The binder covered a surface of a DUF6950 domain-containing protein from Asticcacaulis sp. AC466 where a helix near the N terminus lies beside several strands. The helix presents both hydrophobic and acidic side chains, and the strands offer further nonpolar surface and backbone available for hydrogen bonding. All structures and binding effects described here were predicted by a model, not observed experimentally.

Target sequence: MNSNRLGGFLDRAFDTPFGWRTHDCLIWPANWVALVSGRDPAAPWRNAYHDARSALRLVSDAGGIEALVRTAMAREGFEMTDTPTVGDVGLVHIISGRGVAELAGGICTAPGHWCNLTANGLLEGRARHALAFRIEAA

Starting minibinder, 90 residues: MEKTVREMLKERGLEEEFDLELLEKNMDPSMLVKLEFFLNRVEREGKTQREVIEEYEERKKKEKKEGFFFFLSSPSFSSFLKILKKIFLN

Folding the sequences together gives this model.
């Protein structure tokens, strides 16, 4: 189920322009979680920012992106996994286009492989997760 | 593996349109995701498989020209495109 729906979700996301609050590195994986599970870990965020600066403020106020995501996922009852599979979500170590290491929200496309939405589009490839959560269909 | 290539194609009435042995030989979770990505595009746009493959090749060229590491230019998607071309264009 999850892998079948994920390909279609990626297809729709592939053509959607990046937009803070609606189609960004935090909201995009949360949209997937809401679609598959019926529970929305991003509900408190969806009106909390509108640009990069306000997004960074949200992250900072939460104590960092790991704290933000961990709290949101725990509130909705999602369990962590150290062996993420297709359709799971998490925070992933990526190298930005300027060569800067950062953590970004993403969706697992295969063991050890992640898709991340960036301002420059969807990236997909091998990456290490810092946190990952099992996502099962409702 | 949560769903086989055969099951994915059967849902769409395409079981007889593909070389199942070739597809199944290249089965990993990443390949299945990319196959669904492709099939949904074909269905949603009403295009032939050839037209979608050609579109991906053109968009892949644009990605490489601009110097970004995008979805279509990833090593895994490039491998997937080679398989599609063998099935539909050769």

Binder helix 3 lay against the target helix. Its V33 touched target L6, its E36 hydrogen-bonded to the backbone of target G7, and its F37 rested on target L10, D11 and F14. Binder R41 and R44 formed salt bridges with target D11 and D15, while R59 of binder helix 4 reached target F14 and D15. In the following binder loop, F71 lay between the target's helix and strands, and binder S74 and S76 hydrogen-bonded to target E124. Each design was made from and compared with the baseline, the best sequence up to that point.

## Design 1

With R41Q/E63D/F69L/L72A in place, the target was predicted to be engaged less well than by the starting sequence. Glutamine could not retain the salt bridges of binder R41 to target D11 and D15, and alanine removed most of the loop leucine that touched target F14. Either loss could have mattered, whereas binder E63 and F69 had made little or no contact. No reliable pose was obtained, and the baseline was kept.

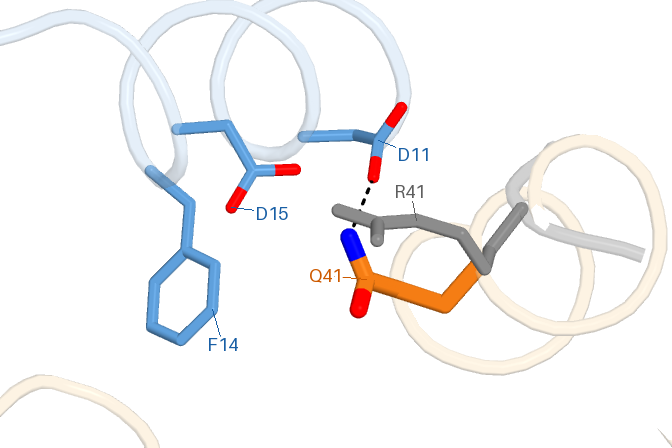
R41Q near target D11, F14 and D15, with the old side chain in gray, the new one in orange and target residues in blue. Each close-up shows one of several predicted models, with close polar atoms joined by dashes; the description keeps to bonds found in a majority of the models.

## Design 2

For K3H/K34G/E36Q/E63P, the prediction was weakened binding relative to the baseline. In binder helix 3, K34 had formed a salt bridge with target E124, and E36 had lain against target R5 and G7. Glycine and proline may also have destabilized binder helices 3 and 4, respectively. The variant could not be placed with confidence, and these effects were not separable.

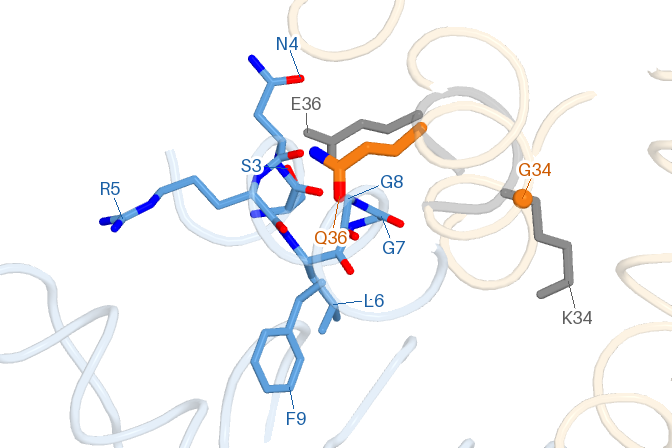
E36Q and K34G, overlaid on the baseline pose beside target S3 through F9.

## Design 3

Model output for K3T/F37Y/F69I/L72W indicated impaired binding. Tyrosine added a hydroxyl to the binder ring that sat on target L10, D11 and F14, and tryptophan enlarged the loop residue beside target F14. Crowding of this patch was a possible cause, although no dependable structure was available to show it.

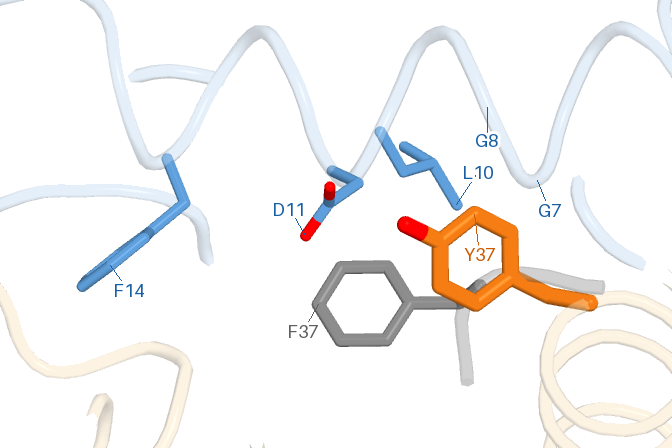
F37Y beside target L10, D11 and F14.

## Design 4

Variant S76F behaved in the model as a greatly improved binder and became the baseline. The serine, in binder helix 5, had hydrogen-bonded to target E124; phenylalanine instead packed against target T109, A110 and E124. The pose shifted, bringing binder loop residue F68 onto target I94, L123 and E124, while binder K34 and F71 lost their contacts with target E124. Broader packing across the strands, direct and indirect, probably outweighed the lost polar interactions.

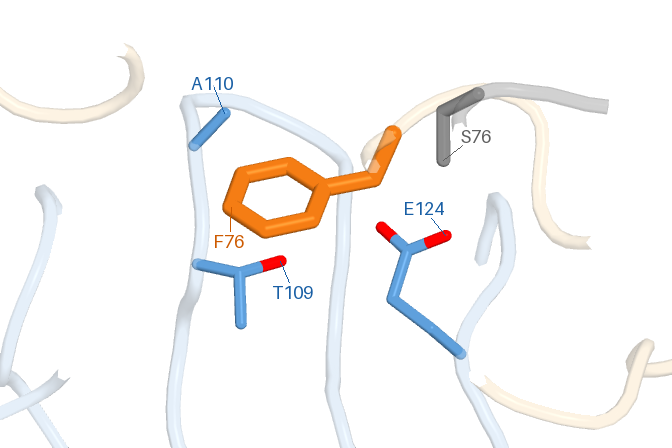
S76F with target T109, A110 and E124.

## Design 5

With M1K/E36F/F37L/F68S in place, predicted engagement was far poorer than for the baseline. Serine removed the ring of binder F68, which had spanned target I94, N116, L123, E124, G125 and A127. Binder E36 and F37, both facing the target helix, were altered as well, whereas M1 had no stable contact. Two parts of the interface were thus changed at once, and the resulting pose was uncertain.

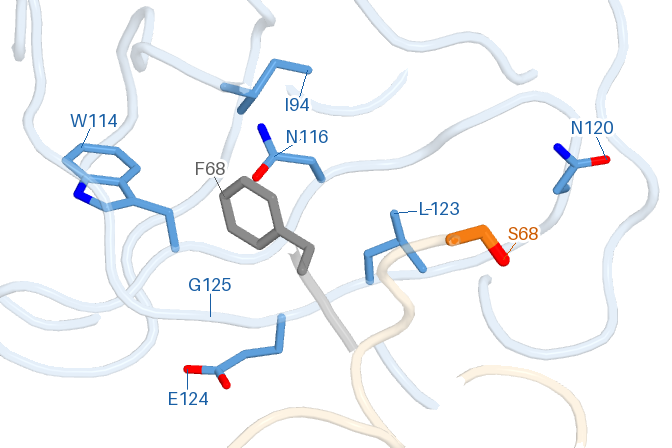
F68S, overlaid on the baseline pose near target I94, N116, L123 and E124.

## Design 6

The single mutation F71M was predicted to weaken binding greatly. In the binder loop, F71 had packed against target L10, C115 and L122 and made a backbone hydrogen bond to the last of these. Methionine is also hydrophobic but is slimmer and more flexible, and in this particular loop sequence it may have anchored the binder poorly. No convincing complex emerged.

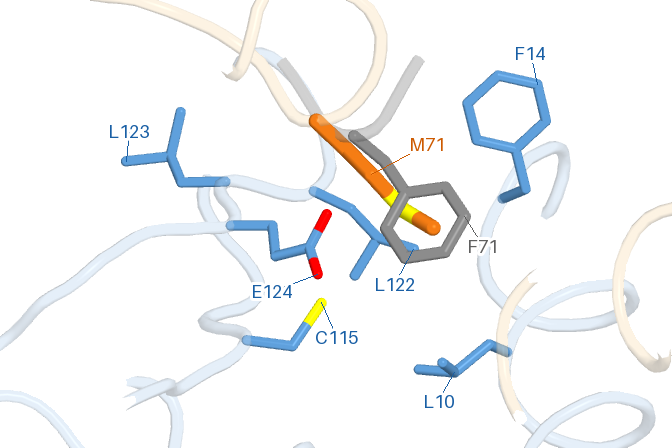
F71M among target L10, F14, C115 and L122.

## Design 7

For E2R/P29Q/L32P/F37H, the model returned severely impaired binding. Histidine put a more polar ring where binder F37 had covered target G7, L10, D11 and F14, and glutamine replaced the proline that touched target V86. Binder L32 had no persistent contact, but proline there could have distorted helix 3. With no trustworthy pose, the cause remained open.

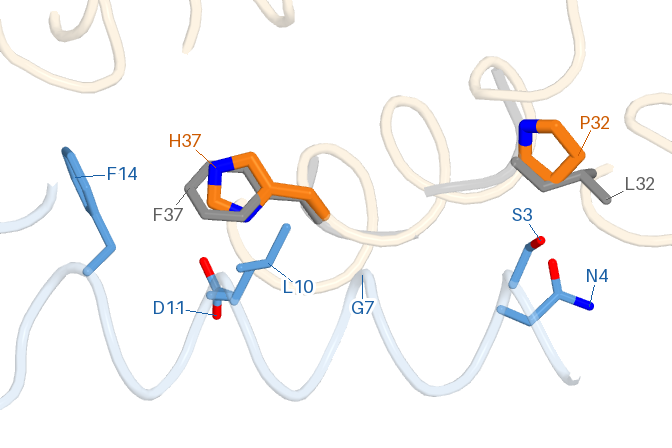
F37H and L32P with target S3, N4, G7, L10, D11 and F14.

## Design 8

Variant F68K was modelled as a compromised binder. The lysine made no lasting contact where the phenylalanine had lain across target I94, L123, E124 and their neighbors, and the adjacent binder F69 lost its backbone hydrogen bond to target E124. New contacts, including a hydrogen bond from binder N40 to target D11, apparently did not compensate. This loop position seemed better served by an aromatic ring than by a flexible, charged chain.

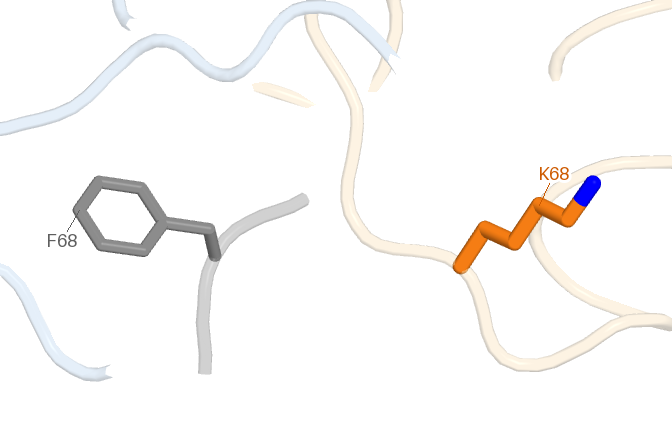
F68K, with the previous binder overlaid on the new pose and no target residue near enough to draw.

## Design 9

With K34L/F69P/F70S/F71M in place, the target was predicted to be engaged better than by the baseline, and all four mutations were carried forward. The pose shifted. Binder M71 packed against target F14, L122, L123 and E124 and retained the backbone hydrogen bond to target L122. Binder S70 met target F14, whereas F70 had faced target N120 and L123. Binder P69 only grazed target L123, without the former backbone bond to target E124, and binder L34 made no stable contact.

Elsewhere, binder V33 gained target V86 and T109 and binder N40 hydrogen-bonded to target D11, while binder F68 left target I94 and L123. Because F71M alone had been strongly unfavorable, the accompanying mutations presumably allowed a loop arrangement that accommodated methionine, though none could be credited individually.

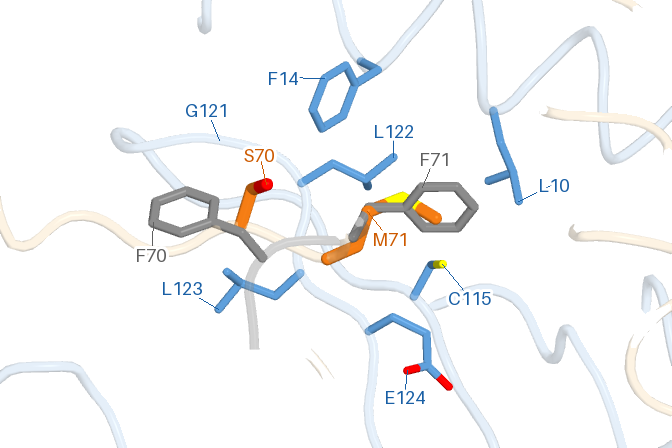
F71M and F70S with target L10, F14, C115 and G121 through E124.

## Design 10

For R59I, the computed result was much weaker binding than for the baseline. From binder helix 4, the arginine had both leaned on target F14 and paired with target D15. Isoleucine offers nonpolar surface but neither the reach nor the charge, so hydrophobicity alone appeared insufficient here. The variant had no well-defined pose.

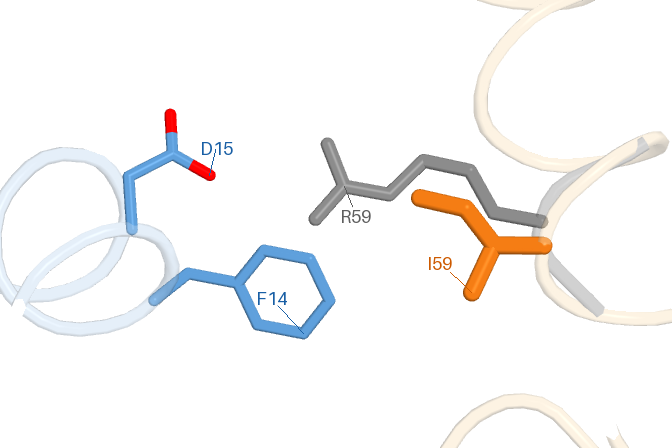
R59I, overlaid on the baseline pose beside target F14 and D15.

## Design 11

Model output for R12S/S70Y/L72F/S74H showed greatly impaired binding. Binder S70 and L72 had both touched target F14, and binder S74 had hydrogen-bonded to target E124; R12, in binder helix 1, had no regular contact. Three bulkier rings may have overfilled the space around the loop, but the placement was too uncertain to confirm this.

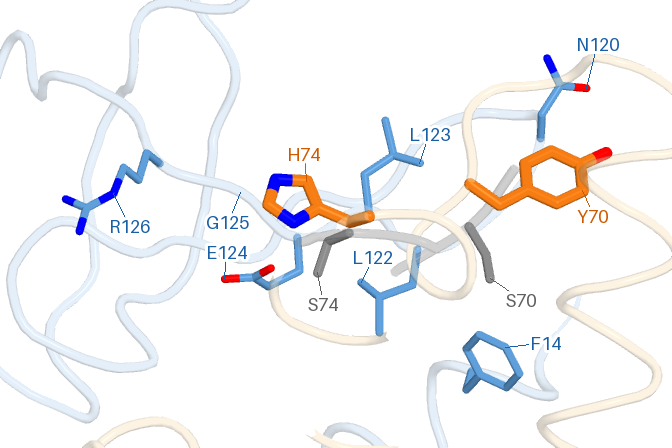
S70Y and S74H, overlaid on the baseline pose near target F14, N120 and L122 through R126.

## Design 12

Variant V5P/E36D/N40S/F76A behaved as an improved binder in the prediction and became the baseline. In binder helix 3, the shorter D36 kept its contacts with target R5 and G7, including the hydrogen bond to the glycine backbone. Binder S40 bonded to the backbone of target G8, replacing the bond from N40 to target D11. Short polar side chains may suit this stretch, where the target's glycines leave the backbone accessible.

Binder A76 only brushed target H113 and E124, against which F76 had packed, while binder S30 gained contact with target H113. Binder P5 remained off the interface. The ring at binder position 76 was therefore dispensable in this setting, although the separate effect of each mutation was unknown.

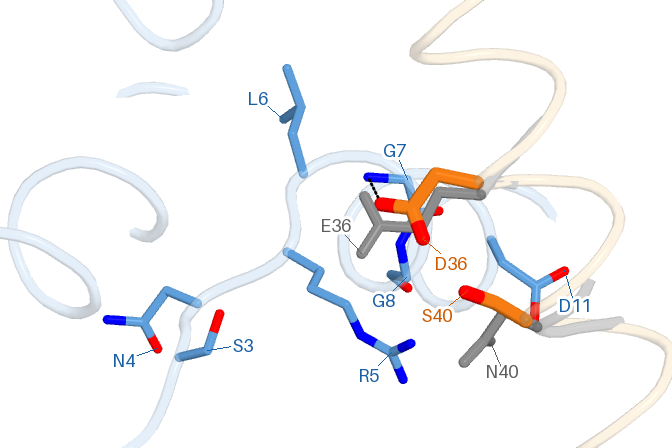
E36D and N40S with target S3 through G8 and D11.

## Design 13

With K3E/R12Y/R41A/R44Y in place, modelled engagement fell far below that of the baseline. Both helix 3 arginines that had paired with target D11 and D15 were lost, which plausibly left that acidic patch poorly compensated. Any benefit from removing the like charge of binder R12 near target R5 was insufficient, and no reliable complex was found.

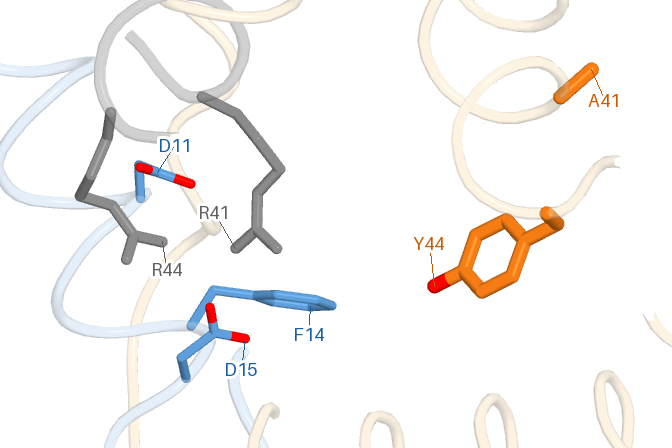
R44Y and R41A, overlaid on the baseline pose beside target D11, F14 and D15.

## Design 14

The prediction for R12E/S30Q/V33Y/R59F was sharply weakened binding. Larger side chains replaced binder S30, next to target H113, and binder V33, which fitted among target L6, V86 and T109. Phenylalanine also removed the charge with which binder R59 bound target D15. Crowding and the lost salt bridge were both credible causes, but the pose was unresolved.

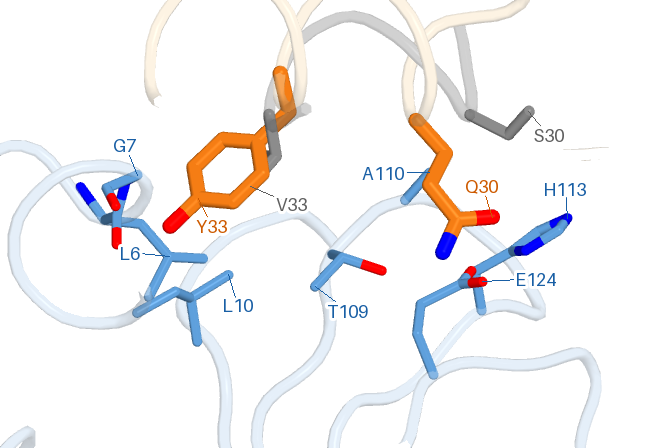
V33Y and S30Q, overlaid on the baseline pose near target L6, T109, A110 and H113.

## Design 15

For E2N/F37P/E63D/F68H, the model reported severely impaired binding. Proline removed the ring of binder F37 from the target helix and probably disrupted binder helix 3. Binder F68 had by now touched only target N120, and binder E2 and E63 were marginal. This made F37P the likeliest cause, although it was not tested alone and the variant could not be positioned reliably.

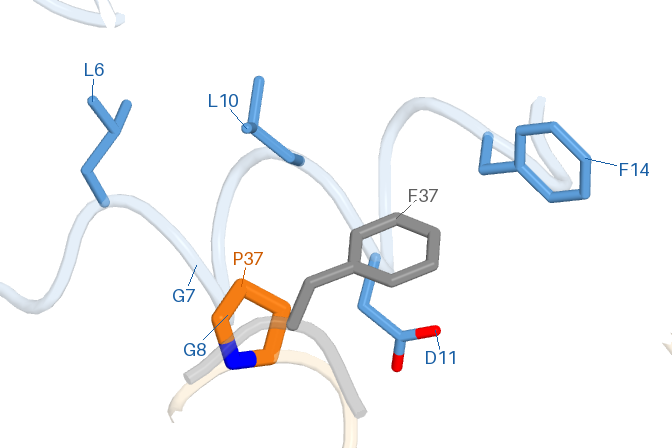
F37P, overlaid on the baseline pose beside target G7, L10, D11 and F14.

## Design 16

Variant R44K was predicted to be a poorer binder than the baseline. The lysine, in binder helix 3, retained the salt bridges to target D11 and D15, so the contacts did not explain the decline. The broad guanidinium group of arginine may span two carboxylates with better geometry than a single amino group can.

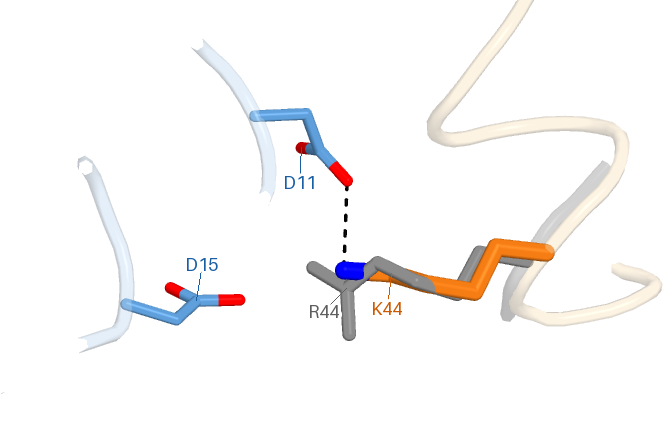
R44K with target D11 and D15.

## Design 17

With P29T/F37K/E43L/E63Q in place, the target was expected to be engaged far less well than by the baseline. Of the four binder residues, only F37 had made substantial contact. Lysine might in principle pair with target D11, but it would be a poor substitute for a flat ring over target G7, L10 and F14. The model did not settle on a credible pose.

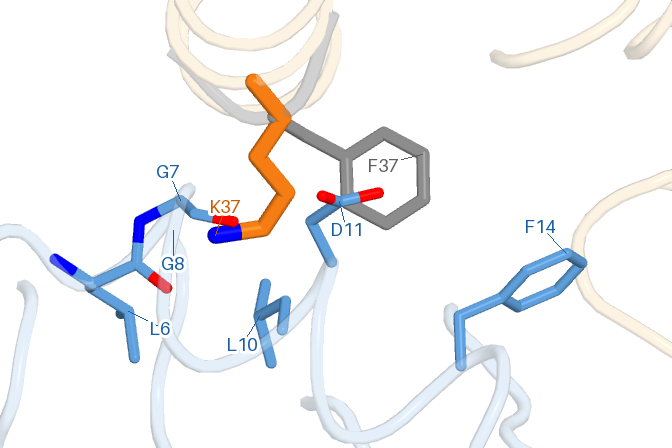
F37K, overlaid on the baseline pose beside target G7, L10, D11 and F14.

## Design 18

For V33L/F37V/R59M/L72A, computed binding was greatly weakened. Binder F37, R59 and L72 had all touched target F14, and each was shortened, with methionine also forfeiting the salt bridge to target D15. Leucine added bulk at binder position 33, beside target L6. The pose was indeterminate, but reduced coverage of target F14 was a reasonable explanation.

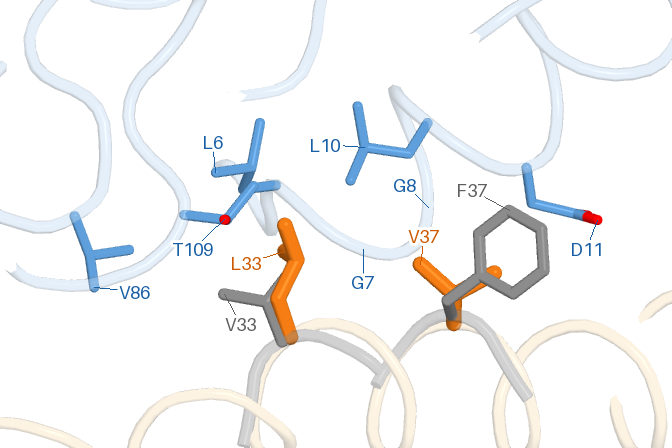
V33L and F37V, overlaid on the baseline pose near target L6, L10, D11, V86 and T109.

## Final design and target preferences

Design 12 was the best overall, with predicted binding far better than that of the starting sequence. It carried V5P/K34L/E36D/N40S/F69P/F70S/F71M/S76A.

Final sequence: MEKTPREMLKERGLEEEFDLELLEKNMDPSMLVLLDFFLSRVEREGKTQREVIEEYEERKKKEKKEGFPSMLSSPAFSSFLKILKKIFLN

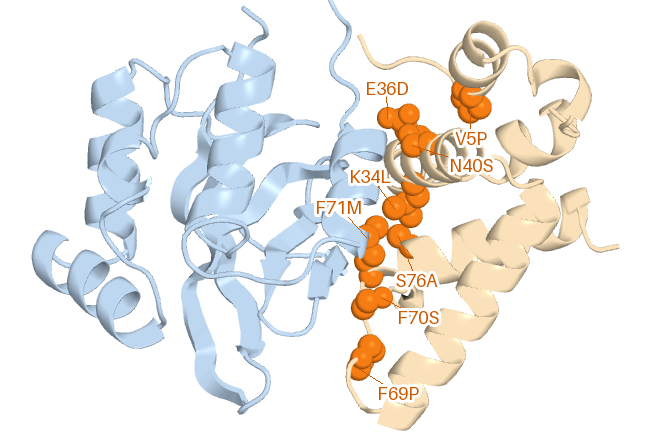
The final complex, with the target in pale blue, the binder in pale orange and side chains that differ from the start as orange spheres.

Along the target helix, the predictions favored phenylalanine at binder position 37, over target G7, L10, D11 and F14, and arginines at binder positions 41, 44 and 59, facing the acidic patch of target D11 and D15. Single mutations supported R44 and R59, whereas the evidence for F37 and R41 came from combinations, all unfavorable. The best design also placed a compact valine at binder position 33 and short polar residues at 36 and 40, which bonded to the backbone of target G7 and G8.

Toward the strands, the favored designs kept a hydrophobic residue at binder position 71 with its backbone bonded to target L122, binder L72 on target F14, binder S74 on target E124, and a ring at binder position 68. Context mattered: methionine at 71 was accepted only with accompanying mutations, and phenylalanine at 76 gave a large predicted gain yet was later replaceable by alanine. The predictions argued against replacing the interface arginines, even with lysine at 44, and against exchanging binder F37. Less directly, they disfavored added bulk at binder positions 30, 33, 72 and 74, and new prolines or glycines within binder helix 3.